# Side-chain changes at the interface of a nanobody and a Sphingobacterium DUF4833 protein

Target, a DUF4833 domain-containing protein from Sphingobacterium: MNKFILTLLIFVTTYYAQAQEGYPSPTDKENLLFYIQHNRGKNTFIYDLNKNGQNKLDEDDPVRVYRQLFDKSGELKPLTGIQKNFAYGIETRAIDDRTYELTIVSLPSQKFYLYLPPKGKPYVVTTVNGLKFKVNRIFIRQRDGTSGLTTKVDYILFYGTSKNKEVVEKLLID

Starting binder, a nanobody (VHH): QVQLVESGGGLVQAGGSLRLSCAASGSVFSKYTSGWYRQAPGKQRELVAAISRRGIIAYADSVKGRFTLSRDNAKNTVYLQMNSLKPEDTAVYYCNVKDLPDYWGQGTQVTVSS

Structure prediction before any mutation:
């Protein structure tokens, strides 16, 4: 009796500690395309389809970028001017009526393509290490002691799916 | 690959002016955030000025009003006009293009004497 109770308590404690170790995922966002997180930041940068109140896409600005602060009960904030113009802002170019090329201003060589299928959920595709896949999360490992416009990046992890399989592609930086 | 070549550094007396140039190997500055950083001996590299691909400019507080960043996309060149130079501006100045990884020039020495 006492040994069983002690074993159960140890198991529950271990389970509880592991459930609290991850980076929070943004959930319950209808129009989420992908998001960016950092090892050093409190911000999660959300990239949504930019739809008006009548659920119509803004064709001039199809992707909305803002931040969510999970350490502040999930508070939503706009990008700062520096974040928008130099870091996490997005520029779009229509390729056709269902396809946009997306460029994150700090990642100009990394191309993303937004697809708006006639049926089904919109998605974003990128290519990393020769693998083309639907991206849903980007994690940036920032070098300690760097910040702002002087930030150095050690590596980037791209999370997504390819052919119904989860993939993680690592891009090493210097 | 982006190659960046700085020029225009040198020795100047306090209160003087210098103009730094950074030439790129290709049509770079209309597509990338770029700018200037500096590093004095024993200090961390710091931002001096940056220009976004759409031409929005940010300056470090220590140089605002004295330094002017400009860009000539046709010549693939960015410039840093440095006026009212102080001994504290003495550093190696680096041209930078933001990507992953960033591209850096070799640096050009600026020395401001009293």
């Amino acid at each position: 009796m006492n040994k069983f109770i002690l074993t159960l308590l140890i198991f529950v404690t271990t389970y509880y500690a592991q459930a609290q170790e991850g980076y929070p995922s943004p959930t319950d966002k209808e129009n989420l395309l992908f998001y960016i997180q950092h090892n050093r930041g409190k911000n999660t940068f959300i990239y949504d389809l930019n739809k008006n109140g009548q659920n119509k896409l803004d064709e001039d600005d199809p992707v909305r970028v803002y931040r969510q602060l999970f350490d502040k009960s999930g508070e939503l904030k706009p990008l700062t001017g520096i974040q928008k113009n130099f870091a996490y802002g997005i520029e779009t170019r229509a390729i056709d009526d269902r396809t946009y090329e997306l460029t994150i201003v700090s990642l100009p060589s990394q191309k993303f393509y937004l697809y708006l299928p006639p049926k089904g959920k919109p998605y974003v595709v990128t290519t990393v290490n020769g693998l083309k896949f639907k991206v849903n999360r980007i994690f940036i490992r920032q070098r300690d002691g760097t910040s702002g416009l002087t930030t150095k990046v050690d590596y980037i992890l791209f999370y997504g799916t390819s052919k119904n399989k989860e993939v993680v592609e690592k891009l090493l930086i210097d | 690959q982006v190659q960046l070549v700085e020029s225009g550094g040198g020795l100047v007396q306090a209160g003087g002016s210098l103009r730094l140039s950074c030439a790129a190997s290709g049509s770079v500055f209309s597509k990338y955030t770029s700018g200037w950083y500096r590093q004095a001996p024993g200090k961390q590299r710091e931002l001096v000025a940056a220009i976004s691909r759409r031409g929005i400019i940010a300056y470090a507080d220590s140089v605002k009003g004295r330094f002017t960043l400009s860009r000539d996309n046709a010549k693939n060149t960015v410039y840093l006009q440095m006026n009212s130079l102080k001994p504290e501006d003495t550093a190696v100045y680096y041209c930078n293009v933001k990507d992953l990884p960033d591209y850096w020039g070799q640096g050009t020495q600026v020395t401001v004497s009293s």

## The site

The site on the target comprised a helix carrying Ile82, Asn85 and Phe86, a strand bearing Glu91, a loop from Val105 to Gln110, another around Leu149, and the C-terminal residues Leu171 to Asp174. In the starting design, the nanobody's CDR2 loop lay against the helix and formed salt bridges with Glu91. CDR1 met Phe86 and Pro108, CDR3 reached Ser109 and Ile173, and framework residues covered Leu149.

All structures and binding outcomes described here were predicted by computation, and none came from an experiment. Residues are numbered sequentially along each chain, not by an antibody scheme. Each trial was made on the best design so far, called the reference, and compared with it.

## CDR3 and CDR1 against nonpolar surfaces

In trial 1, alanine in place of the binder's Leu100 was predicted to stabilize the complex, and the variant became the reference. The CDR3 leucine had rested against target Leu107, Val153, Ile156 and Ile173, whereas alanine only grazed Leu107, Ile156, Leu171 and Ile173. Binder Lys98 also lost its hydrogen bond to the backbone of target Leu149. These reduced contacts did not explain the gain, although the leucine may have been an awkward fit.

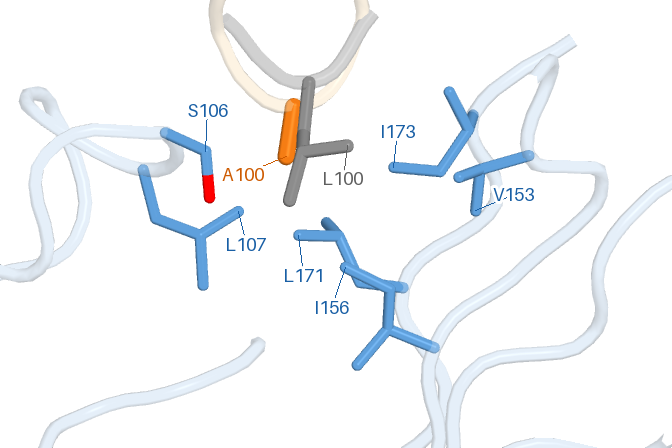
Alanine in place of Leu100 near target Leu107, Val153, Ile156 and Ile173, with the old side chain in gray, the new one in orange and target residues in blue. Throughout, dashed lines are the polar contacts of just the one model drawn; only those that persist from model to model count as bonds in the text.

Trial 2 put isoleucine in place of Thr33 in CDR1, and predicted affinity rose sharply. Threonine had contacted only Phe86 on the target. Isoleucine kept that contact and also reached Val105 and Ser106, while binder Arg53 gained a contact with Val105. Both side chains branch at the beta carbon, but isoleucine is longer and wholly nonpolar, so it probably filled the space between the target's helix and loop more completely. The change was carried forward.

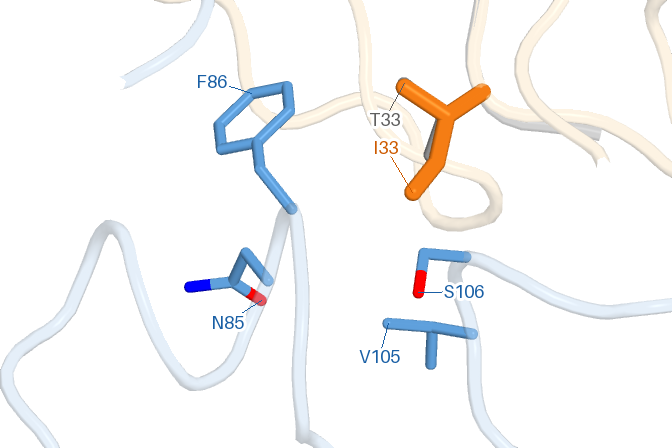
Isoleucine in place of Thr33, with target Asn85, Phe86, Val105 and Ser106.

## Around the target's Phe86 and Ser109

With proline in place of Ile51 in CDR2, trial 3 ranked far worse than the reference. The isoleucine had made only marginal contact with target Phe86, yet the variant could not be placed on the target with confidence. Proline restricts the backbone and removes an amide hydrogen, so it may have distorted the strand leading into the CDR2 loop.

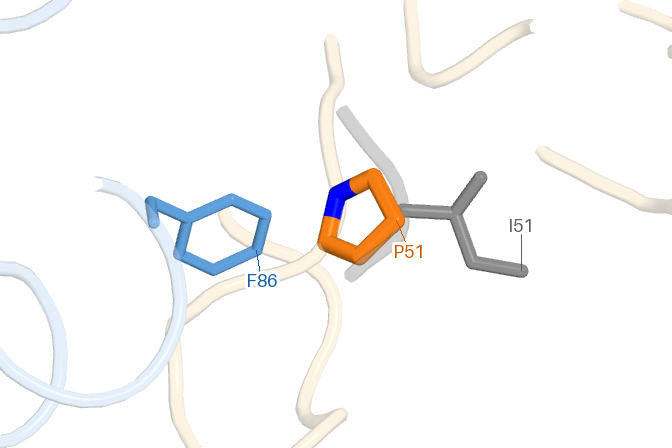
Proline in place of Ile51 near target Phe86, with the variant laid onto the reference pose.

Leucine in place of Asp99 in CDR3, in trial 4, was expected to give a much weaker binder. The aspartate had lain against target Pro108 and Ser109 and formed hydrogen bonds with both the backbone and the side chain of Ser109. Leucine, whose side chain cannot accept such bonds, merely brushed Pro108. Binder Arg53, Lys98 and Pro101 also lost their respective contacts with target Val105, Ser106 and Ile173, which suggested that the aspartate held a wider region in position.

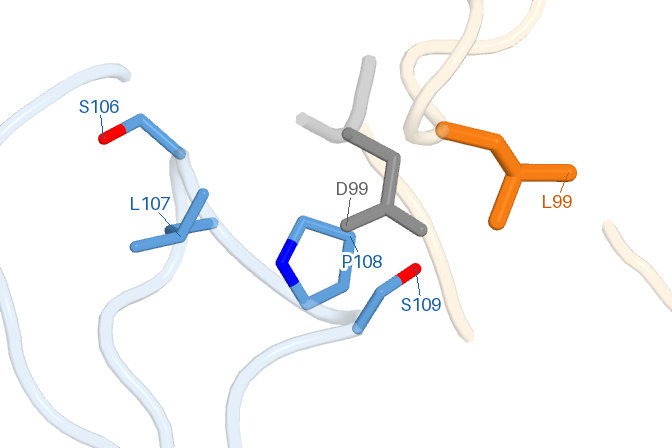
Leucine in place of Asp99, beside the target loop from Ser106 to Ser109.

Trial 5 introduced leucine in place of Ser52 in CDR2 and made binding far less likely, by the model. Serine had sat against target Asn85 and Phe86, and no reliable binding arrangement emerged for the variant. The likeliest inference was that leucine was too bulky for a position so close to the helix.

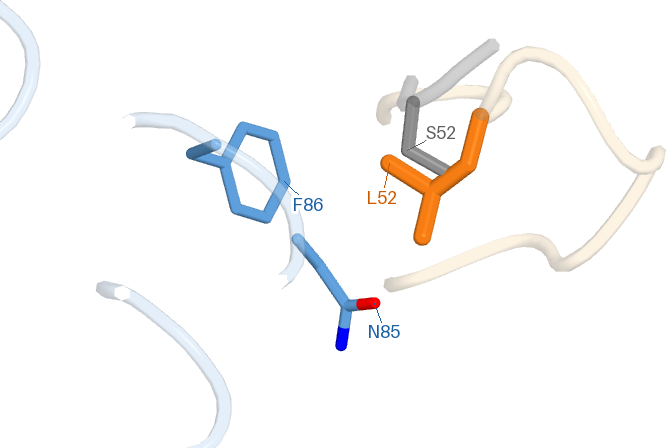
Leucine in place of Ser52, with target Asn85 and Phe86.

Serine in place of Asp102 in CDR3 left predicted affinity about the same in trial 6, and the reference was retained. Neither residue made a persistent contact with the target, so the negative charge here appeared to matter little.

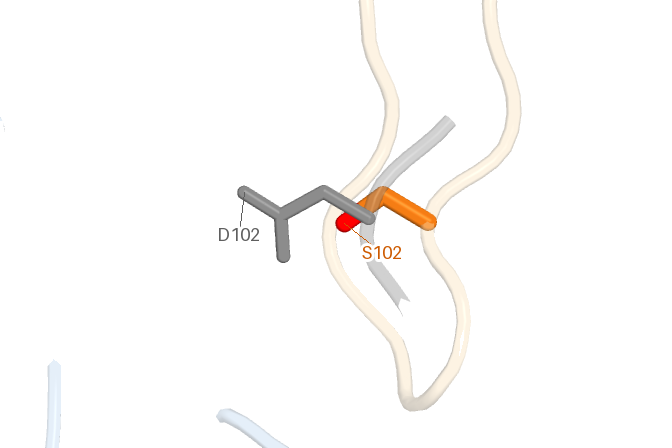
Serine in place of Asp102, with no target residue near enough to be drawn.

Trial 7 combined glutamine in place of the binder's Ile33 with isoleucine in place of its Asp99, and the pair was predicted to destabilize the complex greatly. The variant had no dependable pose. It gave up both the nonpolar side chain that met target Phe86, Val105 and Ser106 and the carboxylate bonded to Ser109. Trial 4 suggested that losing the aspartate could have been enough, and the effect of the glutamine remained unknown.

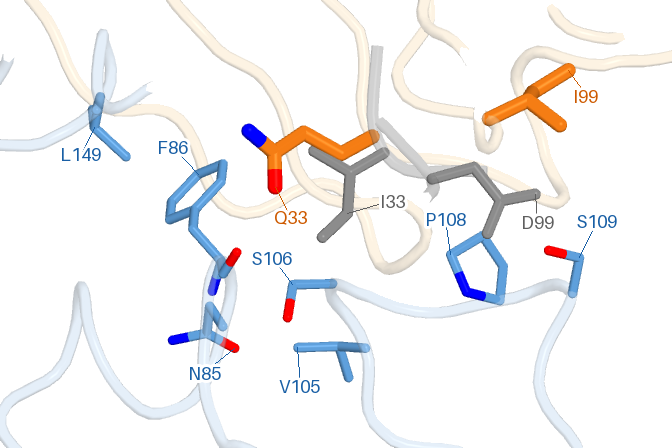
Glutamine in place of Ile33 and isoleucine in place of Asp99, with target Phe86, Val105, Ser106, Pro108 and Ser109.

In trial 8, alanine in place of the binder's Ser52 ranked about level with the reference and was not adopted. Alanine preserved the contacts with target Asn85 and Phe86, although binder Ile56 no longer touched Asn85. Together with trial 5, this implied that small size mattered more at position 52 than the serine hydroxyl.

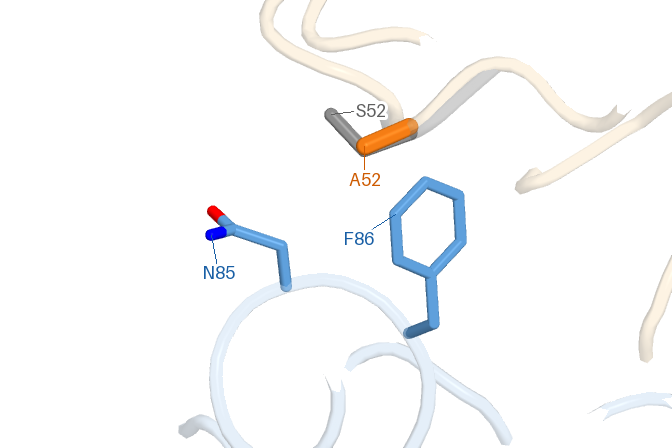
Alanine in place of Ser52, with target Asn85 and Phe86.

Trial 9 put phenylalanine in place of both Ile51 in CDR2 and Lys98 in CDR3, and predicted affinity fell steeply. In the reference, Ile51 had skimmed target Phe86 and Lys98 had leaned on target Ser106, but the variant's position on the target was uncertain. An aromatic ring might have disturbed the nanobody's own packing at position 51 or crowded the interface at position 98, and the trial could not distinguish these.

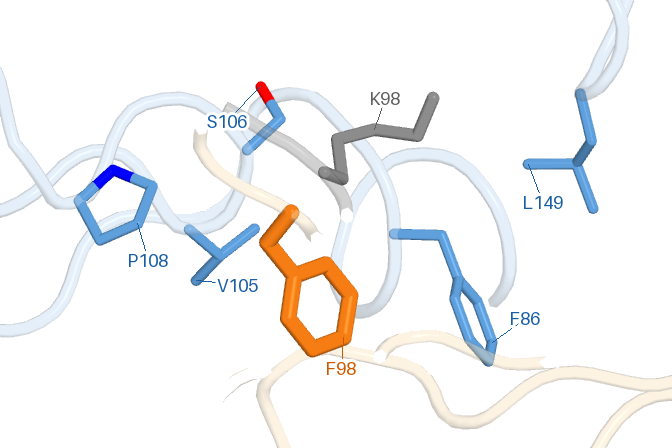
Phenylalanine in place of Lys98, with the variant laid onto the reference pose near target Phe86, Val105, Ser106, Pro108 and Leu149.

## CDR2 at the target's Glu91 and helix face

Threonine in place of the binder's Arg53, in trial 10, made no appreciable difference to predicted binding. Arginine had formed a salt bridge with target Glu91 and touched Val105, whereas threonine made a hydrogen bond to Glu91. A neutral polar contact apparently could stand in for the charge pair. The reference kept its arginine.

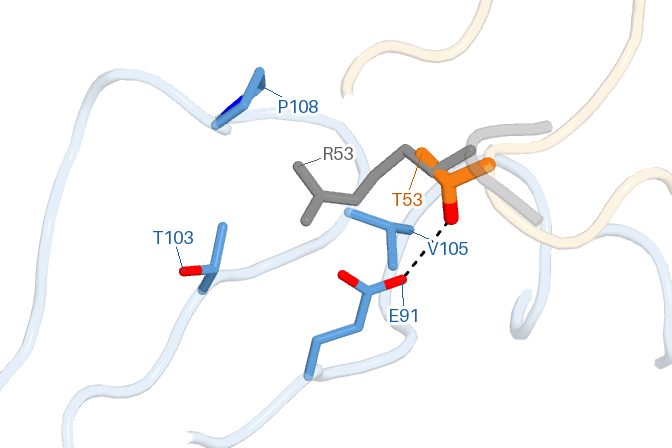
Threonine in place of Arg53, with target Glu91, Thr103, Val105 and Pro108.

Trial 11, with tyrosine in place of Ala58 in CDR2, was expected to yield a stronger binder. Alanine had reached only target Phe86, while tyrosine lay against Ile82, Phe86 and Leu149. These residues offered a nonpolar patch spanning the helix and a neighboring loop, and the broad ring probably buried more of it than a methyl group could. This variant became the reference.

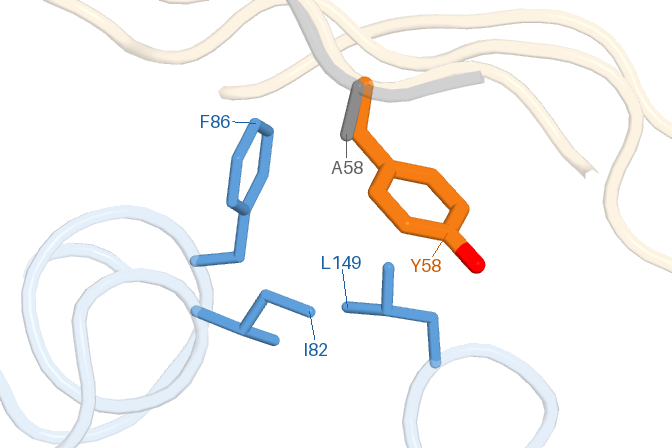
Tyrosine in place of Ala58, with target Ile82, Phe86 and Leu149.

In trial 12, glutamine in place of the binder's Arg53 left the design about as likely to bind, by the model, and was not kept. The salt bridge and packing with target Glu91 disappeared, but glutamine stayed against Val105 and formed a hydrogen bond with its backbone. Binder Ile33 lost its contact with target Ser106. As in trial 10, one polar interaction seemed to compensate for another.

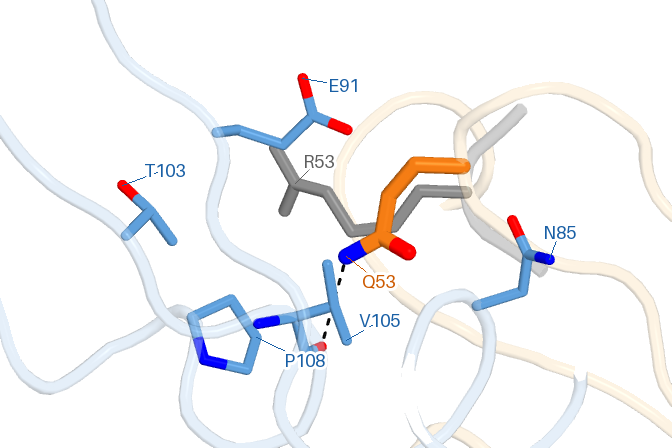
Glutamine in place of Arg53, with target Asn85, Glu91, Thr103 and Val105.

Predicted affinity was essentially unchanged by tryptophan in place of the binder's Tyr58 in trial 13. Both rings contacted target Ile82, Phe86 and Leu149. The patch therefore seemed to accept either aromatic residue without rewarding the extra bulk, and tyrosine stayed.

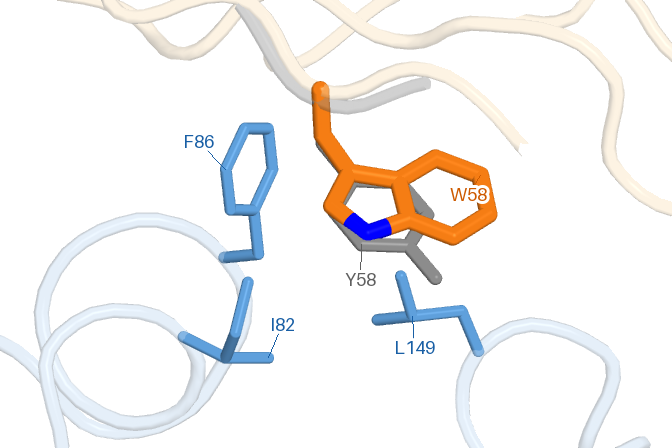
Tryptophan in place of Tyr58, with target Ile82, Phe86 and Leu149.

## CDR1 together with CDR2 and CDR3

Trial 14 paired phenylalanine in place of Lys31 in CDR1 with serine in place of Tyr58 in CDR2, and it ranked worse than the reference. Phenylalanine settled against target Pro108, which lysine had scarcely reached. Serine kept the contact with target Phe86 but lost those with Ile82 and Leu149. In view of trials 11 and 13, uncovering that patch was the more plausible cause, although neither change was tested alone.

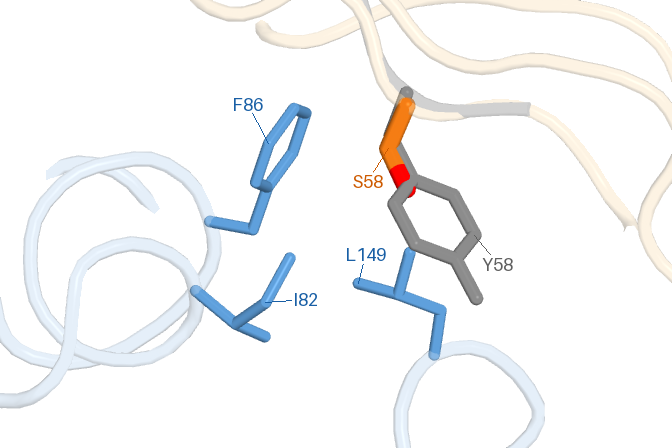
Serine in place of Tyr58, with target Ile82, Phe86 and Leu149.

In trial 15, leucine in place of Phe29 in CDR1 and threonine in place of Asp102 in CDR3 were together predicted to stabilize the complex, and both were kept. Position 29 had no lasting target contact before or after, and Thr102 only lightly touched target Ile173 and Asp174. Elsewhere, binder Lys31 gained packing against target Pro108 and a hydrogen bond to Ser109, while binder Arg53 lost its packing against Glu91 but kept the salt bridge. Leucine may have let CDR1 shift toward the target. Removing a negative charge near Asp174 might also have helped, but serine had done so without benefit in trial 6, and neither change could be given the credit alone.

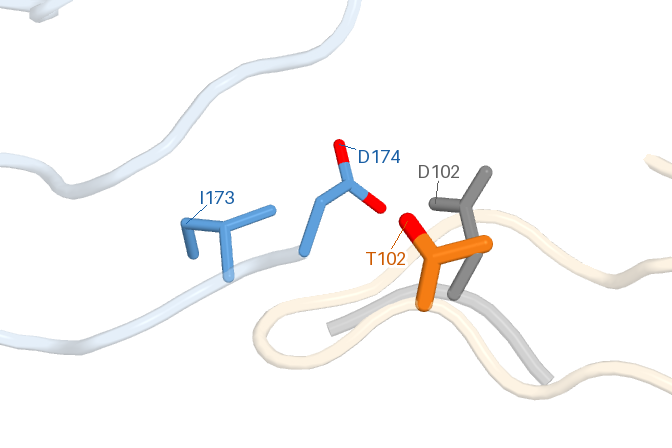
Threonine in place of Asp102, with target Ile173 and Asp174.

## The whole interface

The best design overall came from trial 15 and differed from the start by Leu29, Ile33, Tyr58, Ala100 and Thr102. It ranked far better than the starting nanobody, and its interface was predicted with confidence.

Final sequence: QVQLVESGGGLVQAGGSLRLSCAASGSVLSKYISGWYRQAPGKQRELVAAISRRGIIYYADSVKGRFTLSRDNAKNTVYLQMNSLKPEDTAVYYCNVKDAPTYWGQGTQVTVSS

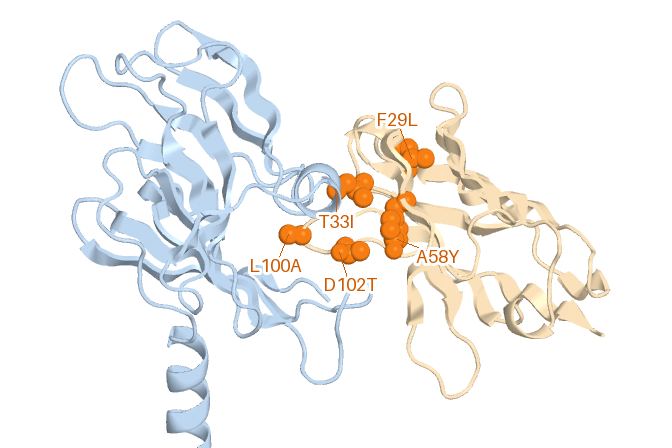
The whole final complex, with the target in pale blue, the binder in pale orange and the side chains that differ from the start as orange spheres.

The predictions favored a binder that surrounded the target's Phe86 with nonpolar surface and held its Ser109 with hydrogen bonds. On the binder, this meant isoleucine at position 33 to span target Phe86, Val105 and Ser106, tyrosine or tryptophan at 58 to cover Ile82, Phe86 and Leu149, and aspartate at 99 to engage Ser109. Small residues suited two other binder positions, with serine or alanine accepted at 52 and alanine preferred to leucine at 100. Position 53 tolerated arginine, threonine or glutamine, each of which found a polar partner, while the binder's Leu29 and Thr102 were supported only as a pair.

The predictions disfavored a nonpolar replacement for the binder's Asp99, a side chain as bulky as leucine at 52, and proline at 51. Glutamine at 33, phenylalanine at 51 or 98, and serine at 58 also looked best avoided, though with less certainty, because each appeared only alongside a second change.